The binder covers a largely nonpolar surface on a BFN domain-containing protein from Methanomicrobiales, where strands meet a helix bearing isoleucine and tryptophan and another near the C-terminus.

Target sequence: MTQVRCEVKGVFMATGETATIPLVILTDGSDRFLPIFIGIWEAVSINSAKNREVLPRPFTHDLFLDLCAKFSITLRSLQIDSVEDGVYYAQLVFVNNRHEEYLDCRPSDGIALALRGDVPIFVEETVLATAAQKNEDLPQVVDLMAFLQK

Starting 93-residue minibinder: SRAKLKSFVPTLLAQGRGEEVIFLTALLAKYNDDPLEAVEEVIEILEELAQEARDAGDEVMLERAEDALERVEEFREEMANGNPEDVIDAYLQ

Predicted structure:
């Protein structure tokens, strides 16, 4: 089992003949790109965290981390461990009183929290081998903000 | 473009995600120079979808399109009757 550190390339709307769908793209710095299809709420949250935008009201993700900080719970990382039939399985890794604790999460929530917490995102090599694509094989996309801004 | 919006809204409705149509409308209102024009675009798309559903006899899509339309029209009315910026921010909460 090999964990690969990945970064968020960006948040986009995939454009297709039949559907327009939000997605986040992860990269390991090579020619491998992992597109993860998400909801519009999660796309905005990830984009906000990536661009360090201060919104007038906190998203649920901000509240979650505020709660962790209040109780001295430390987020260490996000792990995306497997993919089955297009469904990604991910865990947040916390440290609490000398213990590592694992909390199952949607990849979209985990990515939003990892960016806000400034902690690494790891993807299992098997997930990248199974689902990552070369740049030329990615769906056509537009940047989320370009889609929202006329 | 508007073509991309015409693709996304029906997809959301087909999946029973009408709340996200309202949220999307508020996002469009927030990030465009003419918020009411952005809202009107969504209304036009929803009206077209309702008519298409009616013509096809698709009762589920018709109900979803009409429900979303009613809620987006309510959003438009609130913007017109109050402070648009405050109303938009409330819908994005």

All structures and outcomes here are computed, and none has been measured. The binder's first helix lies against the target's strands and Phe147, its second spans the target's Ile40, Trp41 and Leu148, and the following loop meets the end of the target chain. Swaps always name binder residues.

The first round combines Thr11Tyr/Leu27Ile/Leu28Ile/Asn32Glu. On the target, Thr11 grazes Ala19, both leucines touch Leu148, Leu27 also meets Ile40 and Val44, and Asn32 hydrogen-bonds to the backbone of Leu148 and Lys150. The variant is predicted to bind far worse than the start and has no reliable pose. Glutamate cannot donate hydrogen bonds as asparagine does, which may contribute.

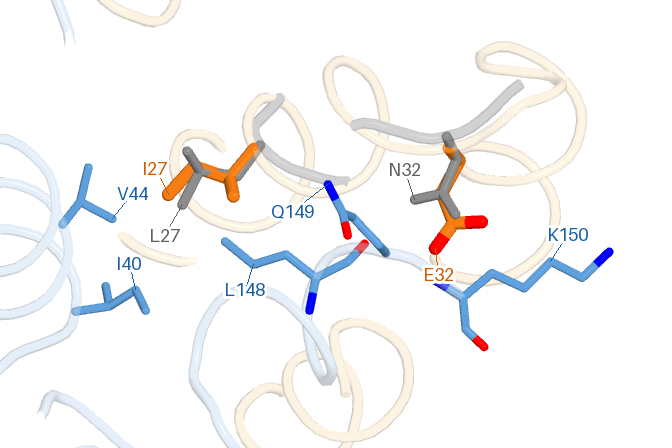
Leu27Ile/Asn32Glu overlaid on the earlier pose near target Ile40, Leu148 and Lys150, with old side chains gray, new ones orange and target residues blue. In every panel, a dashed line is a polar contact in that particular model; only those that persist from model to model count as bonds in the text.

Leu5Arg/Glu20Ile/Leu28Asn/Asn32Ile again alters positions 28 and 32, along with Leu5, which brushes target Phe147, and Glu20, which hydrogen-bonds to the backbone of target Ile40. Predicted binding is much worse, and the placement uncertain. Exchanging polar and nonpolar side chains plausibly costs both hydrogen bonds and packing.

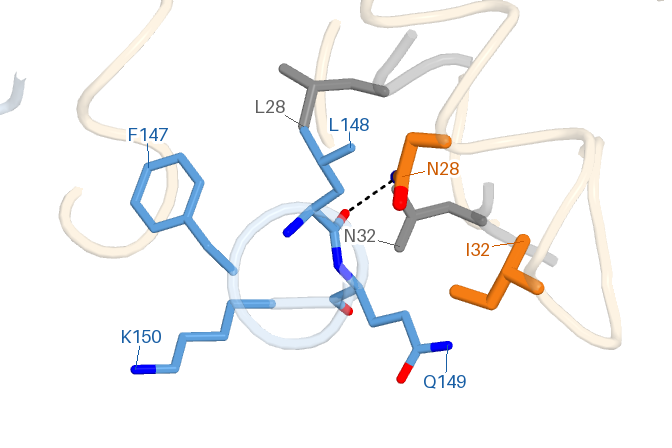
Asn32Ile/Leu28Asn beside target Phe147, Leu148 and Lys150.

In Lys4Glu/Asn32Leu/Ala90Tyr/Leu92Val, Asn32 changes with Lys4, which rests on target Thr15 and Phe147, and with fifth-helix residues lacking steady contact. This design is also expected to bind far worse and finds no dependable position. The loss of the Asn32 amide, common to all these variants, is a possible cause.

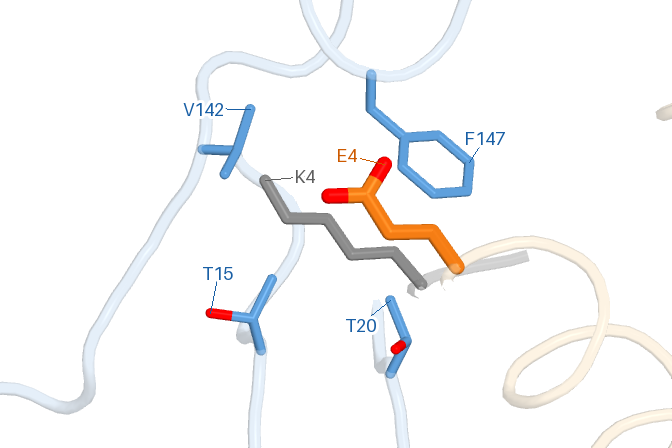
Lys4Glu near target Thr15, Val142 and Phe147.

Lys4Thr/Glu20Asp/Leu24Val shortens Lys4 by target Thr15 and Phe147, Glu20 by target Ile40 and Trp41, and Leu24, which only skims target Phe147 and Leu148. The variant is predicted to bind better and becomes the best design so far. Thr4 keeps the lysine's partners, Asp20 retains only packing against target Ile40, and Val24 settles against target Ile40 and Phe147. Binder Leu5 now packs against target Phe147, binder Tyr31 reaches target Gln149, and binder Thr11 hydrogen-bonds to the backbone of target Thr20. Shorter side chains may let the helices seat more closely, though no single swap can be credited.

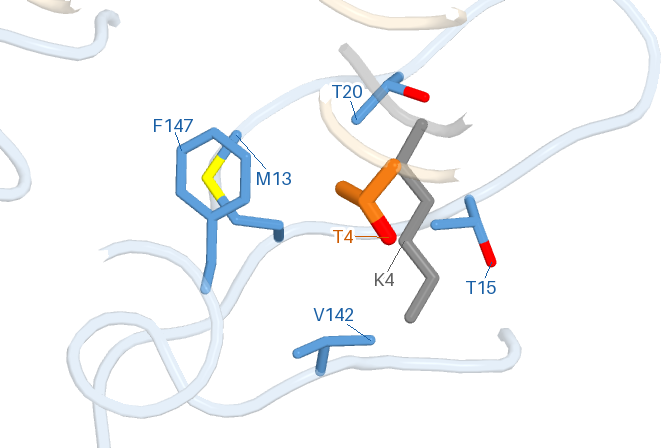
Lys4Thr among target Met13, Thr15 and Phe147.

On this new background comes Leu5Gly/Ser7Gln/Tyr31Phe/Asn32Asp. Besides Leu5 and Asn32, it replaces Ser7, hydrogen-bonded to target Thr20, and Tyr31, which lies against target Leu55, Met145, Leu148 and Gln149. Modelled binding is far worse, with no trustworthy pose. Glycine removes a packing side chain and may loosen the helix, while aspartate lacks asparagine's donor group.

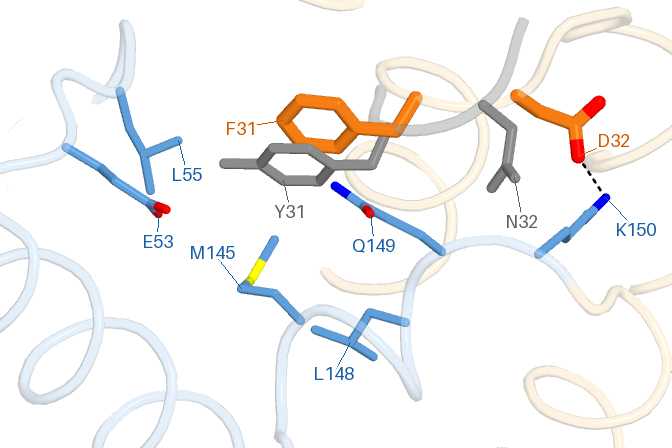
Tyr31Phe/Asn32Asp with target Leu55, Met145, Leu148 and Lys150.

Phe23Trp/Leu27Glu/Asp89Phe changes the ring covering target Ile40, Trp41 and Val44, a leucine on target Leu148, and an aspartate that grazes target Pro56. It is predicted to bind much worse than the best design so far. Its contacts cannot be assigned, but a carboxylate on this nonpolar surface is probably costly.

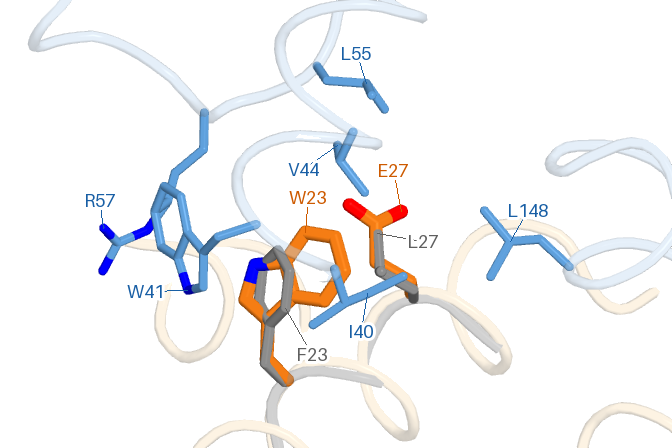
Phe23Trp/Leu27Glu laid onto the earlier pose by target Ile40, Trp41, Val44 and Leu148.

The next round tests Phe8Leu/Asn32Lys/Glu37Phe/Gln93Met. Phe8 nestles among target Met13, Thr20, Pro22, Ile40 and Phe147; Asn32 bonds to the target backbone, Glu37 forms a salt bridge with target Lys150, and the Gln93 backbone bonds to target Arg57. The prediction is far worse, without a settled pose. Removing an acid and adding a lysine near target Lys150 could turn attraction into repulsion.

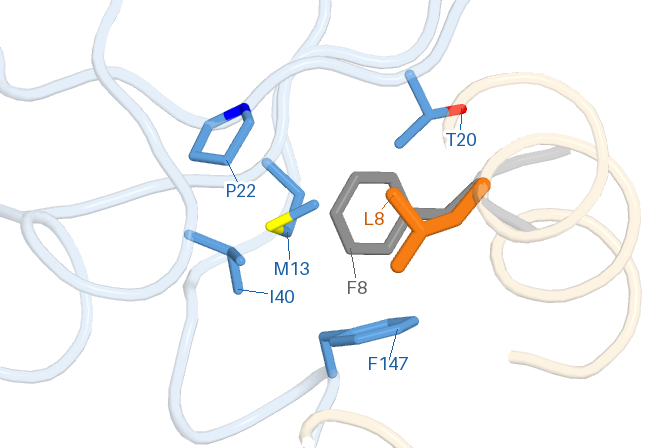
Phe8Leu among target Met13, Pro22, Ile40 and Phe147.

Phe8Leu/Arg17Ile/Phe23Tyr repeats the swap at position 8, adding Arg17, which has no steady partner, and Phe23, by target Trp41. Again the design is predicted to bind far worse and cannot be placed with confidence. Leucine may underfill the space occupied by the Phe8 ring.

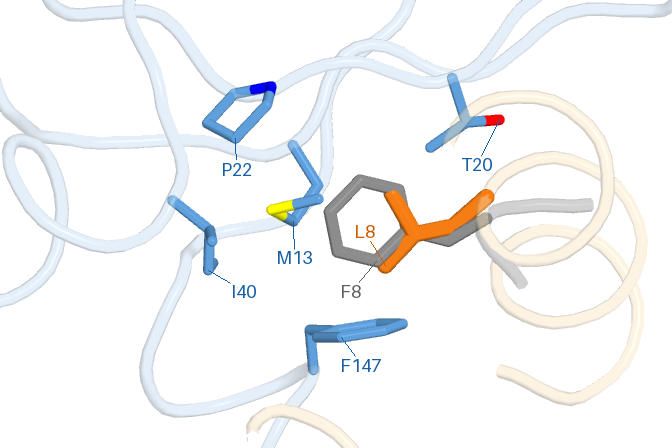
Phe8Leu facing target Met13, Thr20 and Phe147.

Leu5Met/Phe8Trp/Glu37Trp enlarges that ring, alters Leu5 on target Phe147 and removes the Glu37 bridge to target Lys150. Computed binding falls sharply, leaving the pose unresolved. An indole may be too bulky for position 8.

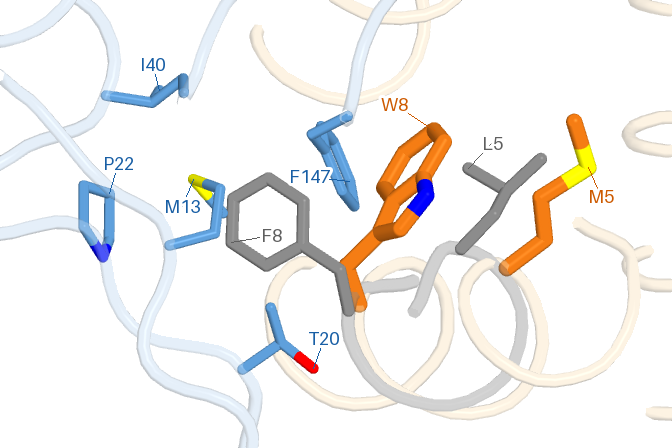
Phe8Trp/Leu5Met near target Met13, Ile40 and Phe147.

Leu5Val/Phe8Met/Gln93Val revisits the same neighbors of target Phe147, together with Gln93 by target Arg57. Much worse binding is predicted, with no clear docking. Leucine, tryptophan and methionine all accompanying poor results suggests that position 8 suits the shape of phenylalanine, although none is tested alone.

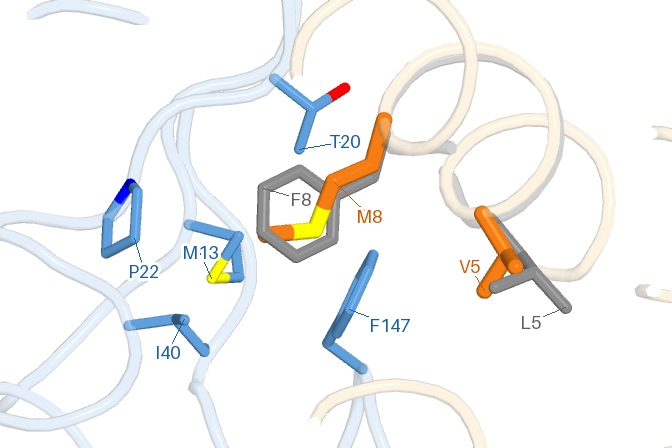
Phe8Met/Leu5Val near target Met13, Pro22 and Phe147.

In Leu27Val/Asn32Thr/Glu41Lys/Leu92Met, the outgoing leucines touch target Leu148 and Pro56 respectively, while Asn32 hydrogen-bonds and Glu41 forms a salt bridge with target Lys150. The variant is expected to bind far worse and lacks a reliable pose. Charge reversal beside that lysine is one likely burden, and the β-branched replacements may fall short of their partners.

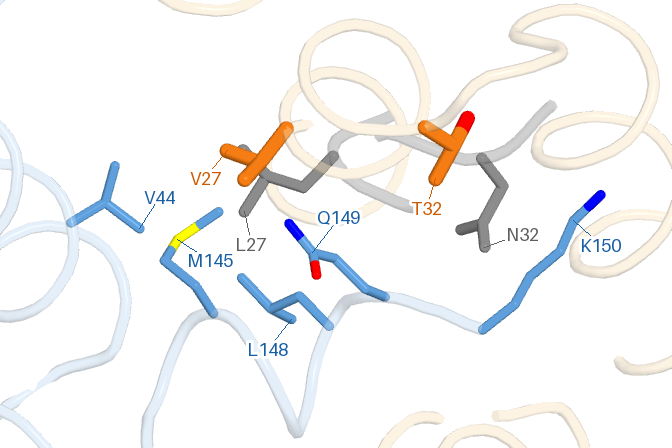
Leu27Val/Asn32Thr with target Val44, Leu148 and Lys150.

Ser7Phe/Leu28Tyr/Tyr31Phe puts rings in place of the serine bonded to target Thr20 and the leucine on target Leu148, and strips the hydroxyl from the tyrosine by target Met145. Predicted binding is far worse. No pose is secure, so crowding by the added rings remains a conjecture.

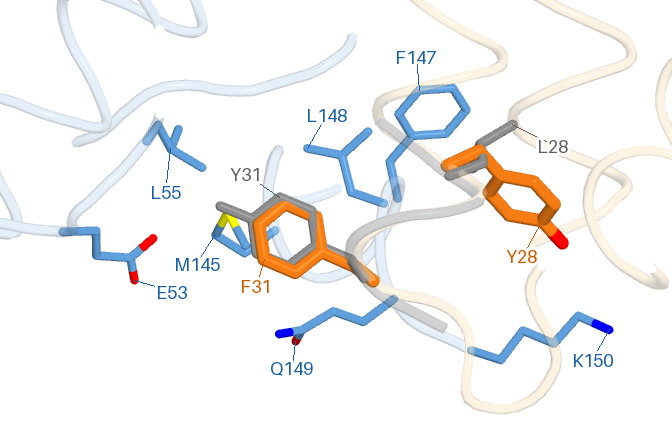
Tyr31Phe/Leu28Tyr superimposed on the earlier pose near target Leu55, Met145 and Leu148.

Thr4Asp/Ser7Gln/Tyr31Asp changes the same serine and tyrosine, plus Thr4 against target Thr15 and Phe147. It too is predicted to bind much worse, with its placement in doubt. Aspartate seems a poor substitute for a broad packing ring, and glutamine may be too long to reproduce the serine's hydrogen bond.

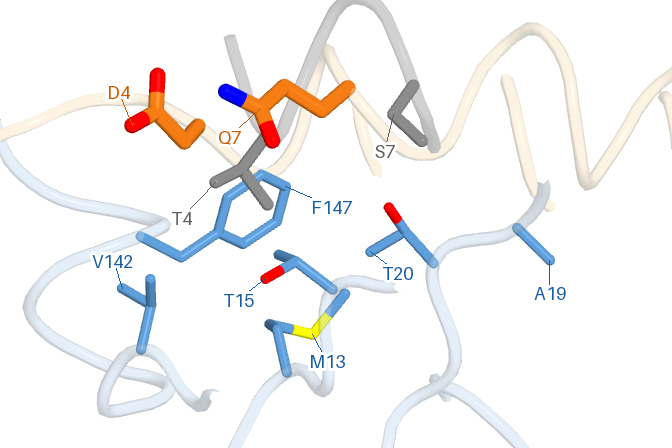
Thr4Asp/Ser7Gln overlaid on the earlier pose by target Thr15, Thr20 and Phe147.

Leu12Ser/Ala14Lys/Phe23Tyr/Leu28Gln joins first-helix positions without steady contacts to Phe23, on target Ile40, Trp41 and Val44, and Leu28, on target Leu148. This variant is predicted to bind better, and all its swaps pass into the best design so far. Tyr23 keeps the ring's partners, and Gln28 still touches target Leu148 while adding a hydrogen bond to the backbone of target Phe147. That bond may explain the gain, which comes even though binder Thr4 leaves target Thr15 and binder Phe8 leaves target Pro22 and Ile40. The tolerance of Tyr23 here also points toward Phe8Leu as the liability when the two were combined.

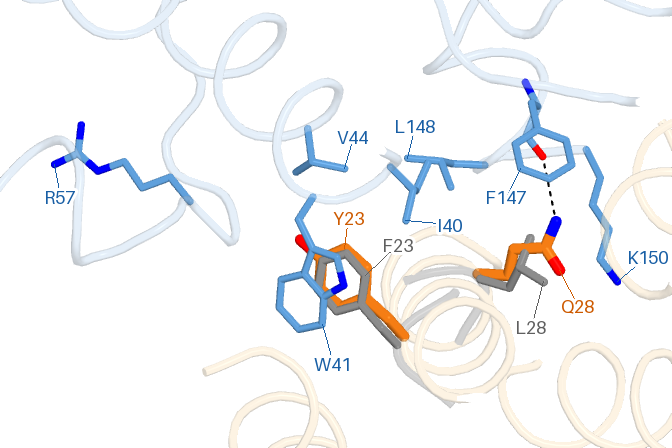
Phe23Tyr/Leu28Gln with target Ile40, Trp41, Phe147 and Leu148.

Thr4Glu/Gln28Asn/Ala38Gln/Glu63Ala shortens the new glutamine and replaces Thr4, on target Phe147; Ala38 scarcely reaches target Lys150, and Glu63 has no steady contact. The result is far worse predicted binding. Glu4 touches target Thr15, Val142 and Phe147, but Asn28 loses the hydrogen bond and most of its packing, and binder Leu5 slips off target Phe147. Asparagine appears too short to deliver its amide to the backbone.

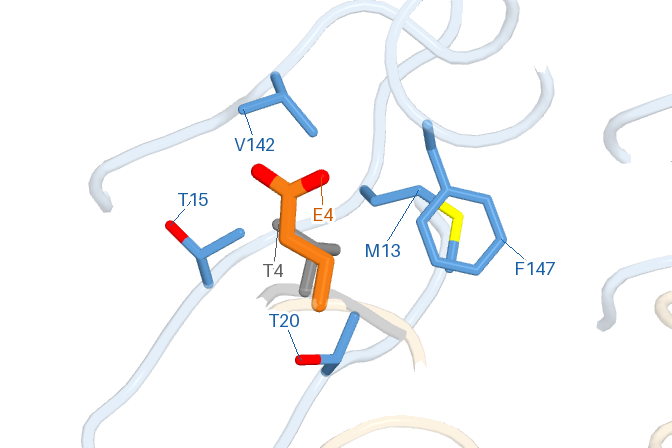
Thr4Glu beside target Thr15, Val142 and Phe147.

Thr4Ile/Gln28Leu/Val72Ala makes the same two partners of target Phe147 nonpolar and trims Val72, which has no steady target contact. The design is predicted to bind worse. Ile4 reaches target Thr15, Val142 and Phe147, and Leu28 keeps target Leu148, but the hydrogen bond is gone and binder Phe8 loses target Phe147. Wider packing at position 4 apparently does not compensate.

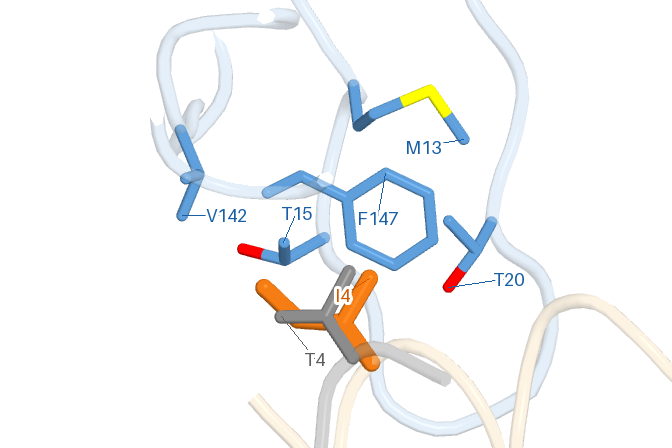
Thr4Ile beside target Thr15, Val142 and Phe147.

The best design overall thus combines Lys4Thr/Glu20Asp/Leu24Val with Leu12Ser/Ala14Lys/Phe23Tyr/Leu28Gln. It is predicted to bind far better than the start, through a confidently modelled interface.

Final sequence: SRATLKSFVPTSLKQGRGEDVIYVTALQAKYNDDPLEAVEEVIEILEELAQEARDAGDEVMLERAEDALERVEEFREEMANGNPEDVIDAYLQ

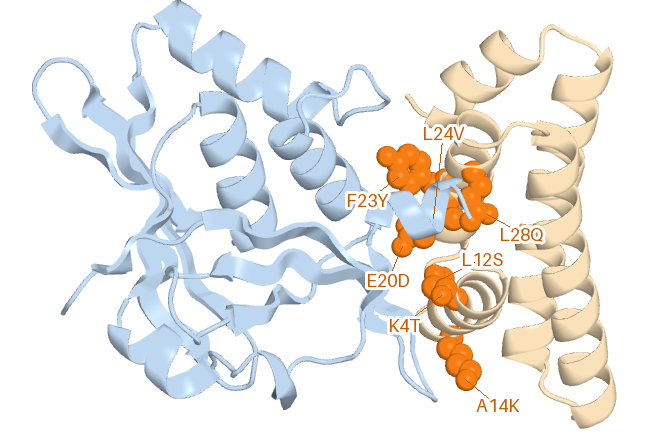
The final complex, with the target pale blue, the binder pale orange and side chains that differ from the start as orange spheres.

Although every swap is judged in company, the predictions favor closely fitted nonpolar packing edged with hydrogen bonds. Binder Leu5, Phe8 and Val24 surround target Phe147, a phenylalanine or tyrosine at position 23 covers target Ile40, Trp41 and Val44, and binder Leu27 and Tyr31 cover target Leu148. Compact side chains appear to suit binder positions 4, 20 and 24, with Asp20 hydrogen-bonding to target Trp41 in the final model. The other favored polar groups are binder Ser7 and Thr11 at target Thr20, the amides of binder Gln28 and Asn32 on the target's C-terminal backbone, and an acid such as binder Glu41 near target Lys150. The predictions weigh against reshaping Phe8, enlarging Ser7, shortening Gln28, replacing Asn32, placing acids at positions 27 or 31, and bringing positive charge toward the target's terminal lysine.